# Tuning a nanobody against a Lentzea sigma-70-like protein

The starting design is a 125-residue nanobody (VHH) that lies with its framework and CDR2 against a largely helical patch of a sigma-70-like protein from Lentzea. Every structure and outcome here comes from comparing computed models, with nothing measured.

Target sequence, possibly a single domain: MSSSTLPGSWPLVVLTDEQHEVLRLRVVHGLSAEQAALVLGSTPAEVRLVQHQALEALRAVITGSWPLPP

Starting nanobody: EVQLLESGGGEVQPGGSLRLSCAASGFTVSDARMSWYRQAPGKQREWVSTISPDGEILYAESVKGRFTISRDNAKNTLYLQMSSLRAEDTAVYYCAKAEPRSESDPPGRLGSGYWGQGTLVTVKP

Predicted complex (target, then binder):
Amino acid sequence: MSSSTLPGSWPLVVLTDEQHEVLRLRVVHGLSAEQAALVLGSTPAEVRLVQHQALEALRAVITGSWPLPP
Amino acid sequence: EVQLLESGGGEVQPGGSLRLSCAASGFTVSDARMSWYRQAPGKQREWVSTISPDGEILYAESVKGRFTISRDNAKNTLYLQMSSLRAEDTAVYYCAKAEPRSESDPPGRLGSGYWGQGTLVTVKP
Repeated sequence: MSSSTLPGSWPLVVLTDEQHEVLRLRVVHGLSAEQAALVLGSTPAEVRLVQHQALEALRAVITGSWPLPP
Repeated sequence: EVQLLESGGGEVQPGGSLRLSCAASGFTVSDARMSWYRQAPGKQREWVSTISPDGEILYAESVKGRFTISRDNAKNTLYLQMSSLRAEDTAVYYCAKAEPRSESDPPGRLGSGYWGQGTLVTVKP
């Protein structure tokens, strides 16, 4: 029972490290997608996509509507 | 081979100043996207500042006006000049080189790049 079914042992272990970092830059630091892309060495389109995926994963967990993504 | 070595950390009083250095080898600092991150004990890693190859500079709002990122091409070294230090600035500070994204890599993660071992900054009352 005490053994973790998932690695990480977080109550909401649904986000990858990259998804967390994008949300931190965009939400916590208030950076634009262009500025976050500058920090990450990425593109604004990729930043927006990763942010969308992170928000969709959080929405699914919070509503209880879907299993965790793969 | 890329290597990053941070130094300059130490203990300071509130309001004090420190300059952190990150000596780089295996690449040219001015051609890379270079960042400083920090991690306080028991907390998640926090982005601090970035300088791009074009010389664009960004700061986290919590350090803006107090910290200055710079580089010295002759010494191939990245710097973080820290002033007006506060207790919440206590952390291990890491220098990072972003790895350009390839088709096979996860999008834009600095964690897929290169990191130093960190240098501890302690701000004491």

Numbering runs sequentially along each chain and follows no antibody scheme. The binder's W47 rests on target L25, H29, L31 and V39, while T50, S52, E56 and L58 of CDR2 gather around target L38. In CDR1, R33 hydrogen-bonds to that leucine's backbone. Framework residues Y37 and R45 make polar contacts with target E21, and framework Q44 with target R24. From CDR3, R109 touches target E18 and L110 touches target L40.

All mutations are in the binder. Each variant is built on the baseline, meaning the best design so far, and compared with it.

## The CDR loops around target L38 to G41

I'd call S104P a predicted loser for binding the target. This CDR3 serine has no consistent target contact, yet with proline the binder can no longer be placed confidently. Contacts don't explain that, though proline may restrict a backbone shape the loop needs.

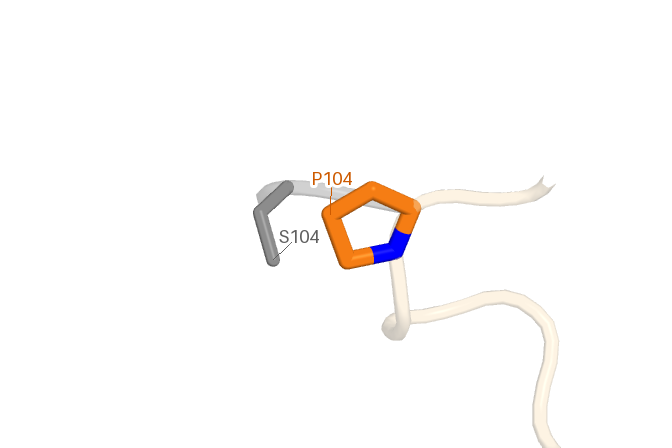
S104P, with no target residue near enough to draw; close-ups show the old side chain in gray, the new one in orange and target residues in blue. Here and below, any dashes link polar atoms that lie close in one sampled model; some don't hold up in repeat predictions, and the text doesn't count them.

Following E99R/P106Y/P107G, the target is expected to be bound about as well as by the baseline. Of these CDR3 residues, only P107 even grazes the target, at E46, and none of the replacements finds a lasting partner. That may be why even a charge reversal and a new aromatic ring, taken together, matter so little.

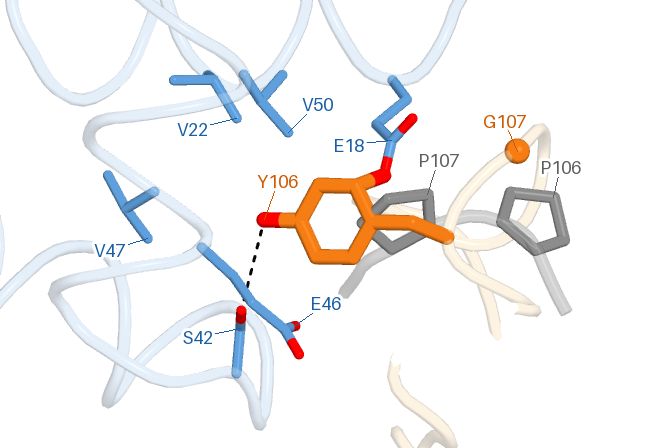
P106Y and P107G, with target residues including E18, S42, E46 and V50.

Summary for S52F: a large predicted setback. The small CDR2 serine sits against target L38, and the phenylalanine version has no reliable pose. An aromatic ring beside leucine sounds attractive, but it helps only if it fits, and I suspect there is too little room here.

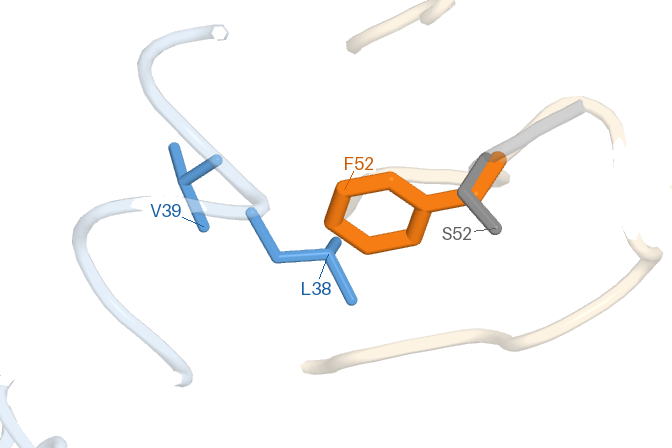
S52F laid onto the baseline pose, with target L38 and V39.

The complex formed by the target and the binder bearing A98D is predicted to be much looser than the baseline's. A98, at the base of CDR3, just reaches target L40, whereas aspartate leaves the binder without a convincing placement. Burying a carboxylate beside a leucine means stripping away its water with no polar partner in return, which is a plausible cause.

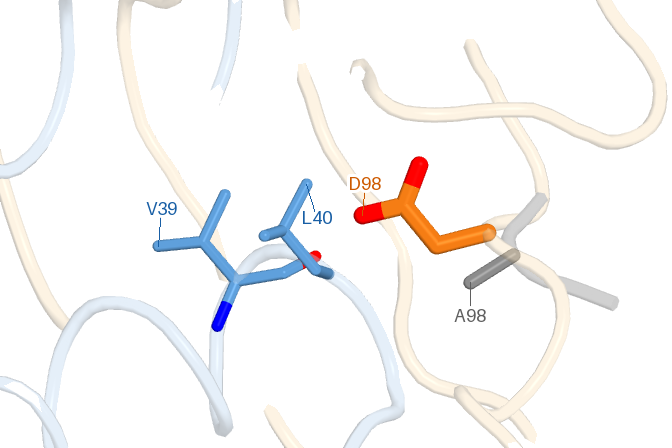
A98D laid onto the baseline pose, with target V39 and L40.

For the V29I/R33V/S104P variant, the modelled interface binds far worse. Only R33 had steady contacts, lying against target L38, V39 and G41 and hydrogen-bonding to the L38 backbone. No trustworthy pose emerges afterwards. It is tempting to blame the lost arginine, but S104P already hurts alone, and the two CDR1 mutations can't be separated.

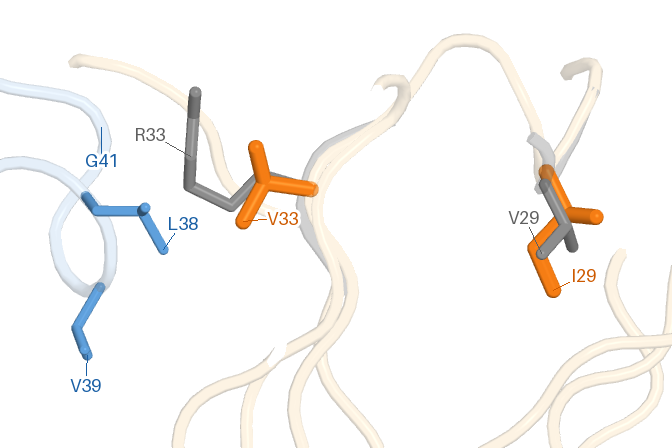
R33V and V29I laid onto the baseline pose, with target L38, V39 and G41.

I'd call R33I neutral for predicted binding. Isoleucine still touches target L38, but its side chain can't donate the hydrogen bond. Elsewhere, binder R45 loses its salt bridge to target E21 and binder L58 leaves target L38, while binder A60 and E61 pick up target H29. These changes may offset each other. The starting design remains the baseline.

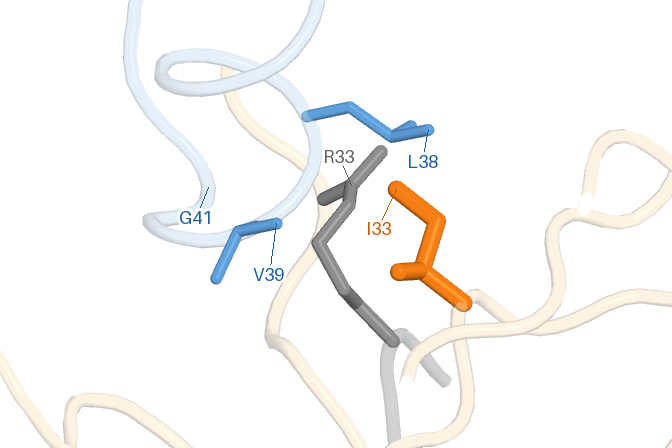
R33I with target L38, V39 and G41.

## CDR3 and CDR2 along the hydrophobic patch

Following G113F, the target is predicted to be bound better than by the baseline. Glycine makes no steady contact from this late CDR3 position, whereas phenylalanine reaches target L40. Covering more of that leucine with a nonpolar ring probably outweighs the packing that binder R33 loses on target V39 and G41. G113F is carried forward.

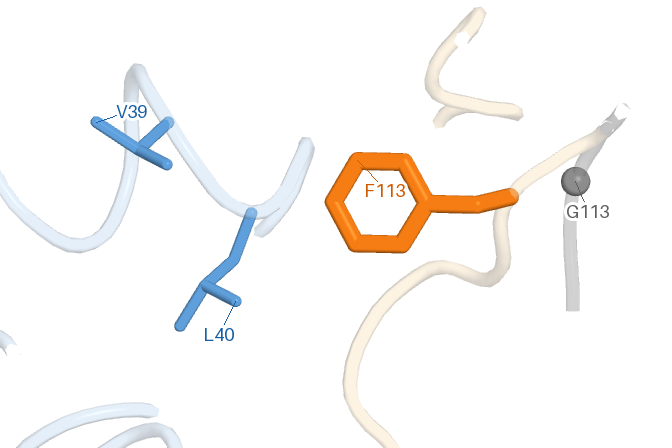
G113F with target V39 and L40.

Summary for L110Q: a neutral change in predicted binding. In the new baseline, binder L110 nestles among target E18, V22, L40, E46, V47 and V50. Glutamine keeps much of that packing and adds hydrogen bonds to target S42 and the E46 backbone. Those bonds may only repay the cost of taking a polar amide out of water. Leucine stays.

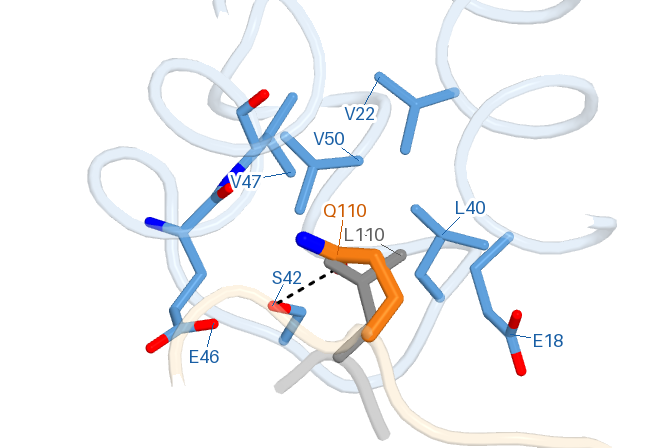
L110Q with target residues including E18, V22, L40, S42 and E46.

With T50I in the binder, the complex is expected to be looser than the baseline's. Both side chains contact target L38 and V39 from CDR2, and the backbone of binder E61 even gains a hydrogen bond to target H29. The contacts don't account for the loss; perhaps isoleucine's extra bulk or missing hydroxyl suits this spot poorly.

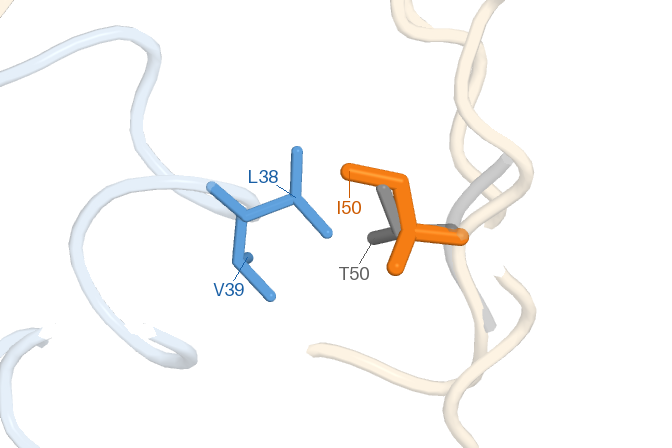
T50I with target L38 and V39.

For the F113I variant, the interface is computed to bind about the same. Isoleucine gives up the ring's steady contact with target L40, so that contact can't be the whole explanation for G113F. Replacing a flexible glycine with a substantial side chain may also steady the end of CDR3. The baseline keeps F113.

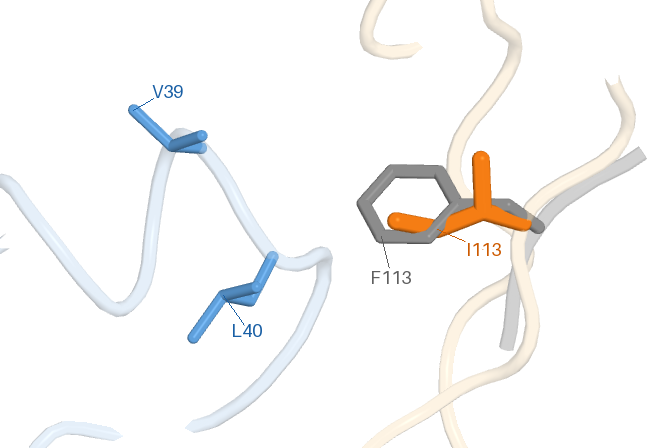
F113I with target V39 and L40.

I'd call R33W/A98M/G111Y a heavy loser for predicted binding. In the baseline, R33 bonds to the backbone of target L38, while A98 and G111 both skim target L40 and G41. With all three mutated, the model can't settle on a pose. Crowding around this short stretch of target seems likely, though no single mutation can be blamed.

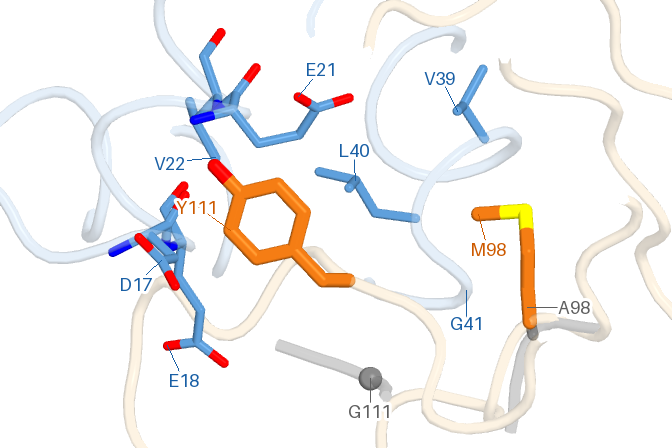
G111Y and A98M laid onto the baseline pose, with target residues including E18, V39, L40 and G41.

Following R101Q, the target should be bound as well as by the baseline, according to the prediction. The CDR3 arginine forms a salt bridge with target E46 and a backbone-to-backbone hydrogen bond with target G41. Glutamine keeps only the packing against E46. The charge pair therefore looks dispensable, as salt bridges often are when water competes for them. R101 stays.

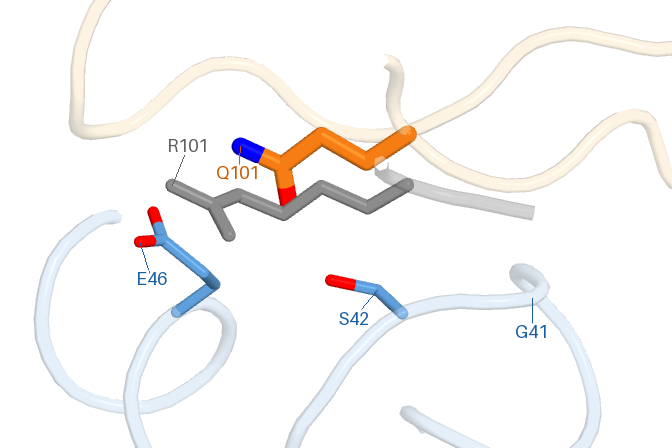
R101Q with target G41, S42 and E46.

Summary for R33Q/G108A/L110I: a predicted setback. Glutamine preserves the hydrogen bond to target L38, and binder position 108 makes only glancing contact either way. I110, however, merely brushes target L40, where leucine had packed broadly. The pose shifts: binder Y37 and Q44 lose their hydrogen bonds to target E21 and R24, and binder T50 leaves target V39. New backbone hydrogen bonds from binder E61 and G111, to target H29 and L40, apparently don't compensate. Isoleucine's branching near the backbone is a suspect, but it isn't tested alone.

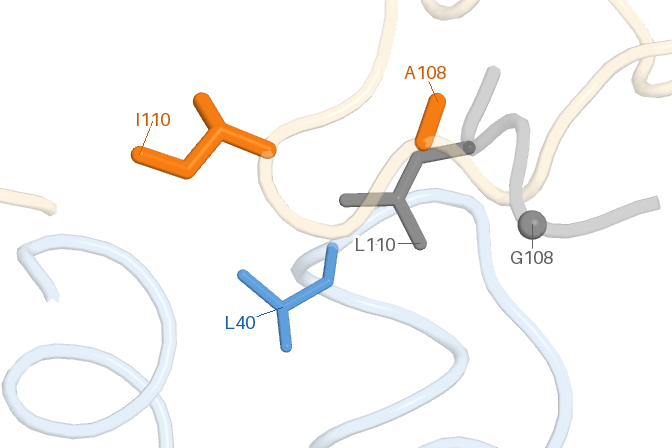
L110I and G108A with target L40, the baseline binder laid onto the variant's pose.

The complex with the binder bearing L110P is modelled as looser than the baseline's. Proline still meets target E18 and L40 but no longer packs against V22, E46, V47 or V50. Since glutamine is tolerated here, reach and backbone freedom seem to matter more than hydrophobicity alone.

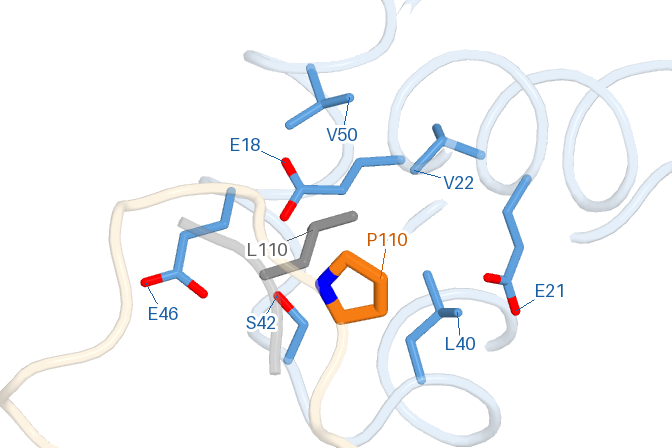
L110P with target residues including E18, V22, L40, E46 and V50.

For the L58Y/R101Y/L110Y variant, the interface is predicted to bind far worse. All three original residues are engaged: L58 with target Q35 and L38, R101 with target G41 and E46, and L110 with the surface around target V22 and L40. The tyrosine version yields no dependable pose. The rings may be too bulky, but which one matters is unresolved.

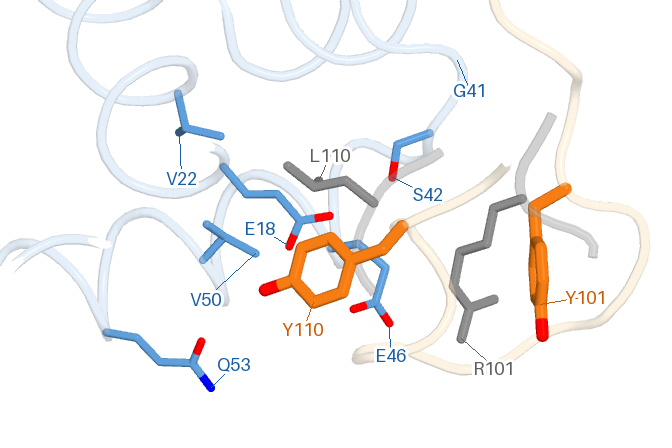
L110Y and R101Y laid onto the baseline pose, with target residues including E18, V22, G41 and E46.

## CDR1 and the base of CDR3

I'd call R33M neutral for expected binding. Methionine stays against target L38 without the hydrogen bond. Binder T50 and S52 lose their packing on that leucine and binder L110 loses target L40, while binder R101 gains target S42. As with isoleucine, the hydrogen bond from position 33 appears optional. The baseline still carries only G113F.

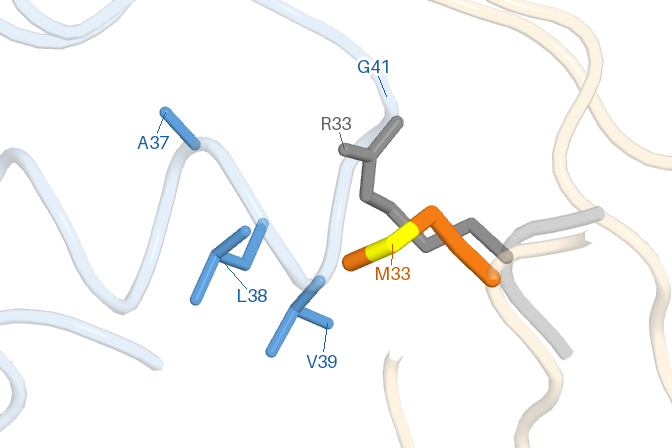
R33M with target A37, L38, V39 and G41.

Following R33P, the target is expected to be bound better than by the baseline. Proline gives up the hydrogen bond and only skims target L38, V39 and G41, and binder T50 loses its packing on L38. The contacts offer no explanation for the gain. One possibility is that proline holds CDR1 in a suitable shape. R33P joins the baseline.

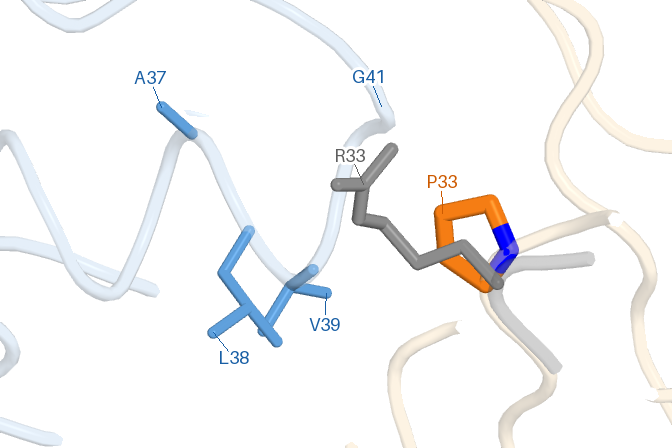
R33P with target A37, L38, V39 and G41.

Summary for P33R/A98V/P100T: a predicted improvement. The returning arginine restores the hydrogen bond to target L38, V98 packs against target L40 where alanine hardly reached, and T100 grazes target G41 much as proline did. Binder T50 regains target L38, and binder R101 gains a backbone hydrogen bond to target G41 and packing on S42. Binder L110 loses its backbone hydrogen bond to target E18 and its packing on V22 and E46.

Valine is an appealing explanation, since it adds a little nonpolar bulk where aspartate fared badly, but no variant isolates it. All three mutations are carried forward.

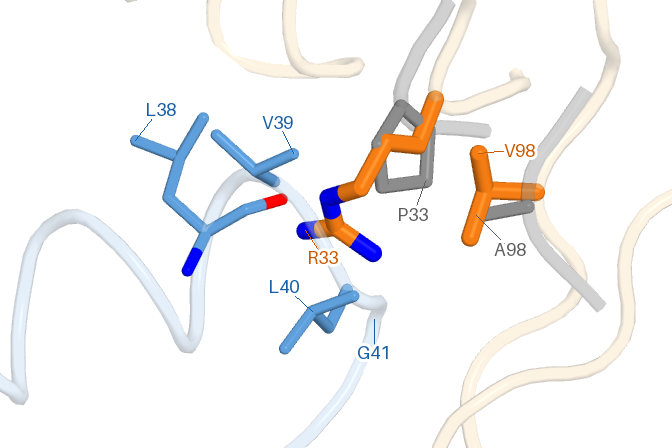
P33R and A98V with target L38, V39, L40 and G41.

The complex formed with the G111Q binder is predicted to be looser than the baseline's. G111 makes a backbone-to-backbone hydrogen bond with target L40, and glutamine bonds to the backbone of target G41 instead. Binder V98 also comes off L40, and binder R101 loses its contacts with G41 and S42. Glycine probably permits a close approach that a side chain obstructs, and it is retained.

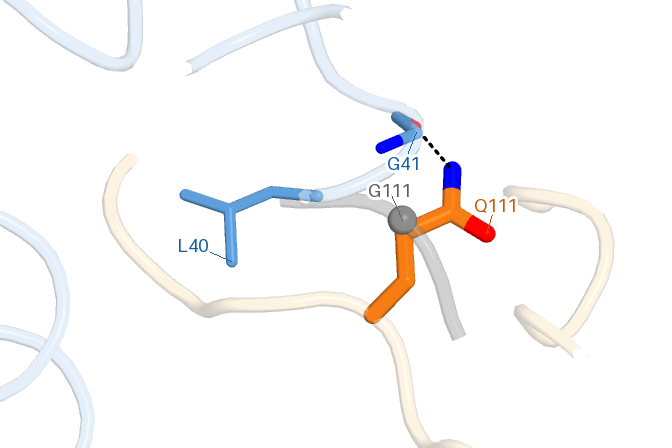
G111Q with target L40 and G41.

## The interface as a whole

The best design overall is A98V/P100T/G113F, with position 33 back at its original arginine. Its predicted binding is far better than the starting design's, although the modelled interface is only moderately confident.

Final nanobody: EVQLLESGGGEVQPGGSLRLSCAASGFTVSDARMSWYRQAPGKQREWVSTISPDGEILYAESVKGRFTISRDNAKNTLYLQMSSLRAEDTAVYYCAKVETRSESDPPGRLGSFYWGQGTLVTVKP

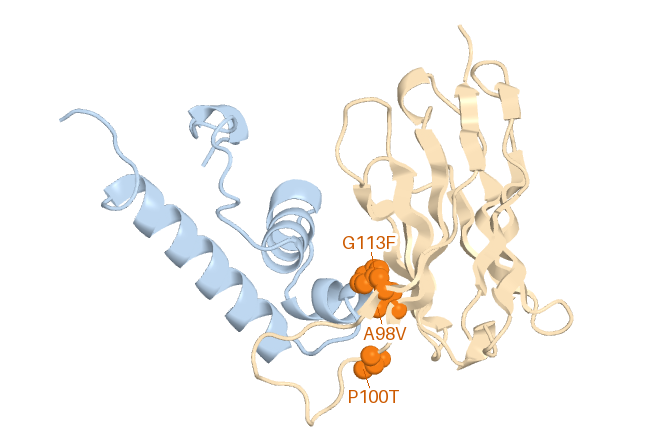
The whole final complex, with the target in pale blue, the binder in pale orange and side chains that differ from the start as orange spheres.

The predictions favor a binder that covers the target's hydrophobic L38, V39 and L40 closely and hydrogen-bonds to the backbone from L38 to G41. In CDR2, that means keeping T50 and S52 small, alongside E56 and L58. In the framework, aromatic W47 covers target L25, H29, L31 and V39, while Y37 and Q44 bond to target E21 and R24. Those framework positions are never mutated, so their importance is inferred from contacts alone.

Around target L40, the favored CDR3 combines a compact valine at 98, leucine or the similarly far-reaching glutamine at 110, glycine at 111, and phenylalanine or isoleucine at 113. Binder position 101 seems not to need its charge. Position 33 accepts arginine, isoleucine or methionine, and proline is favored in the one background where it is introduced.

The predictions argue against a negative charge at binder position 98, extra bulk at 50, 52 or 111, proline at 104 or 110, and several large side chains added to the contact surface at once. They reward nonpolar packing that fits while leaving the two backbones room to meet.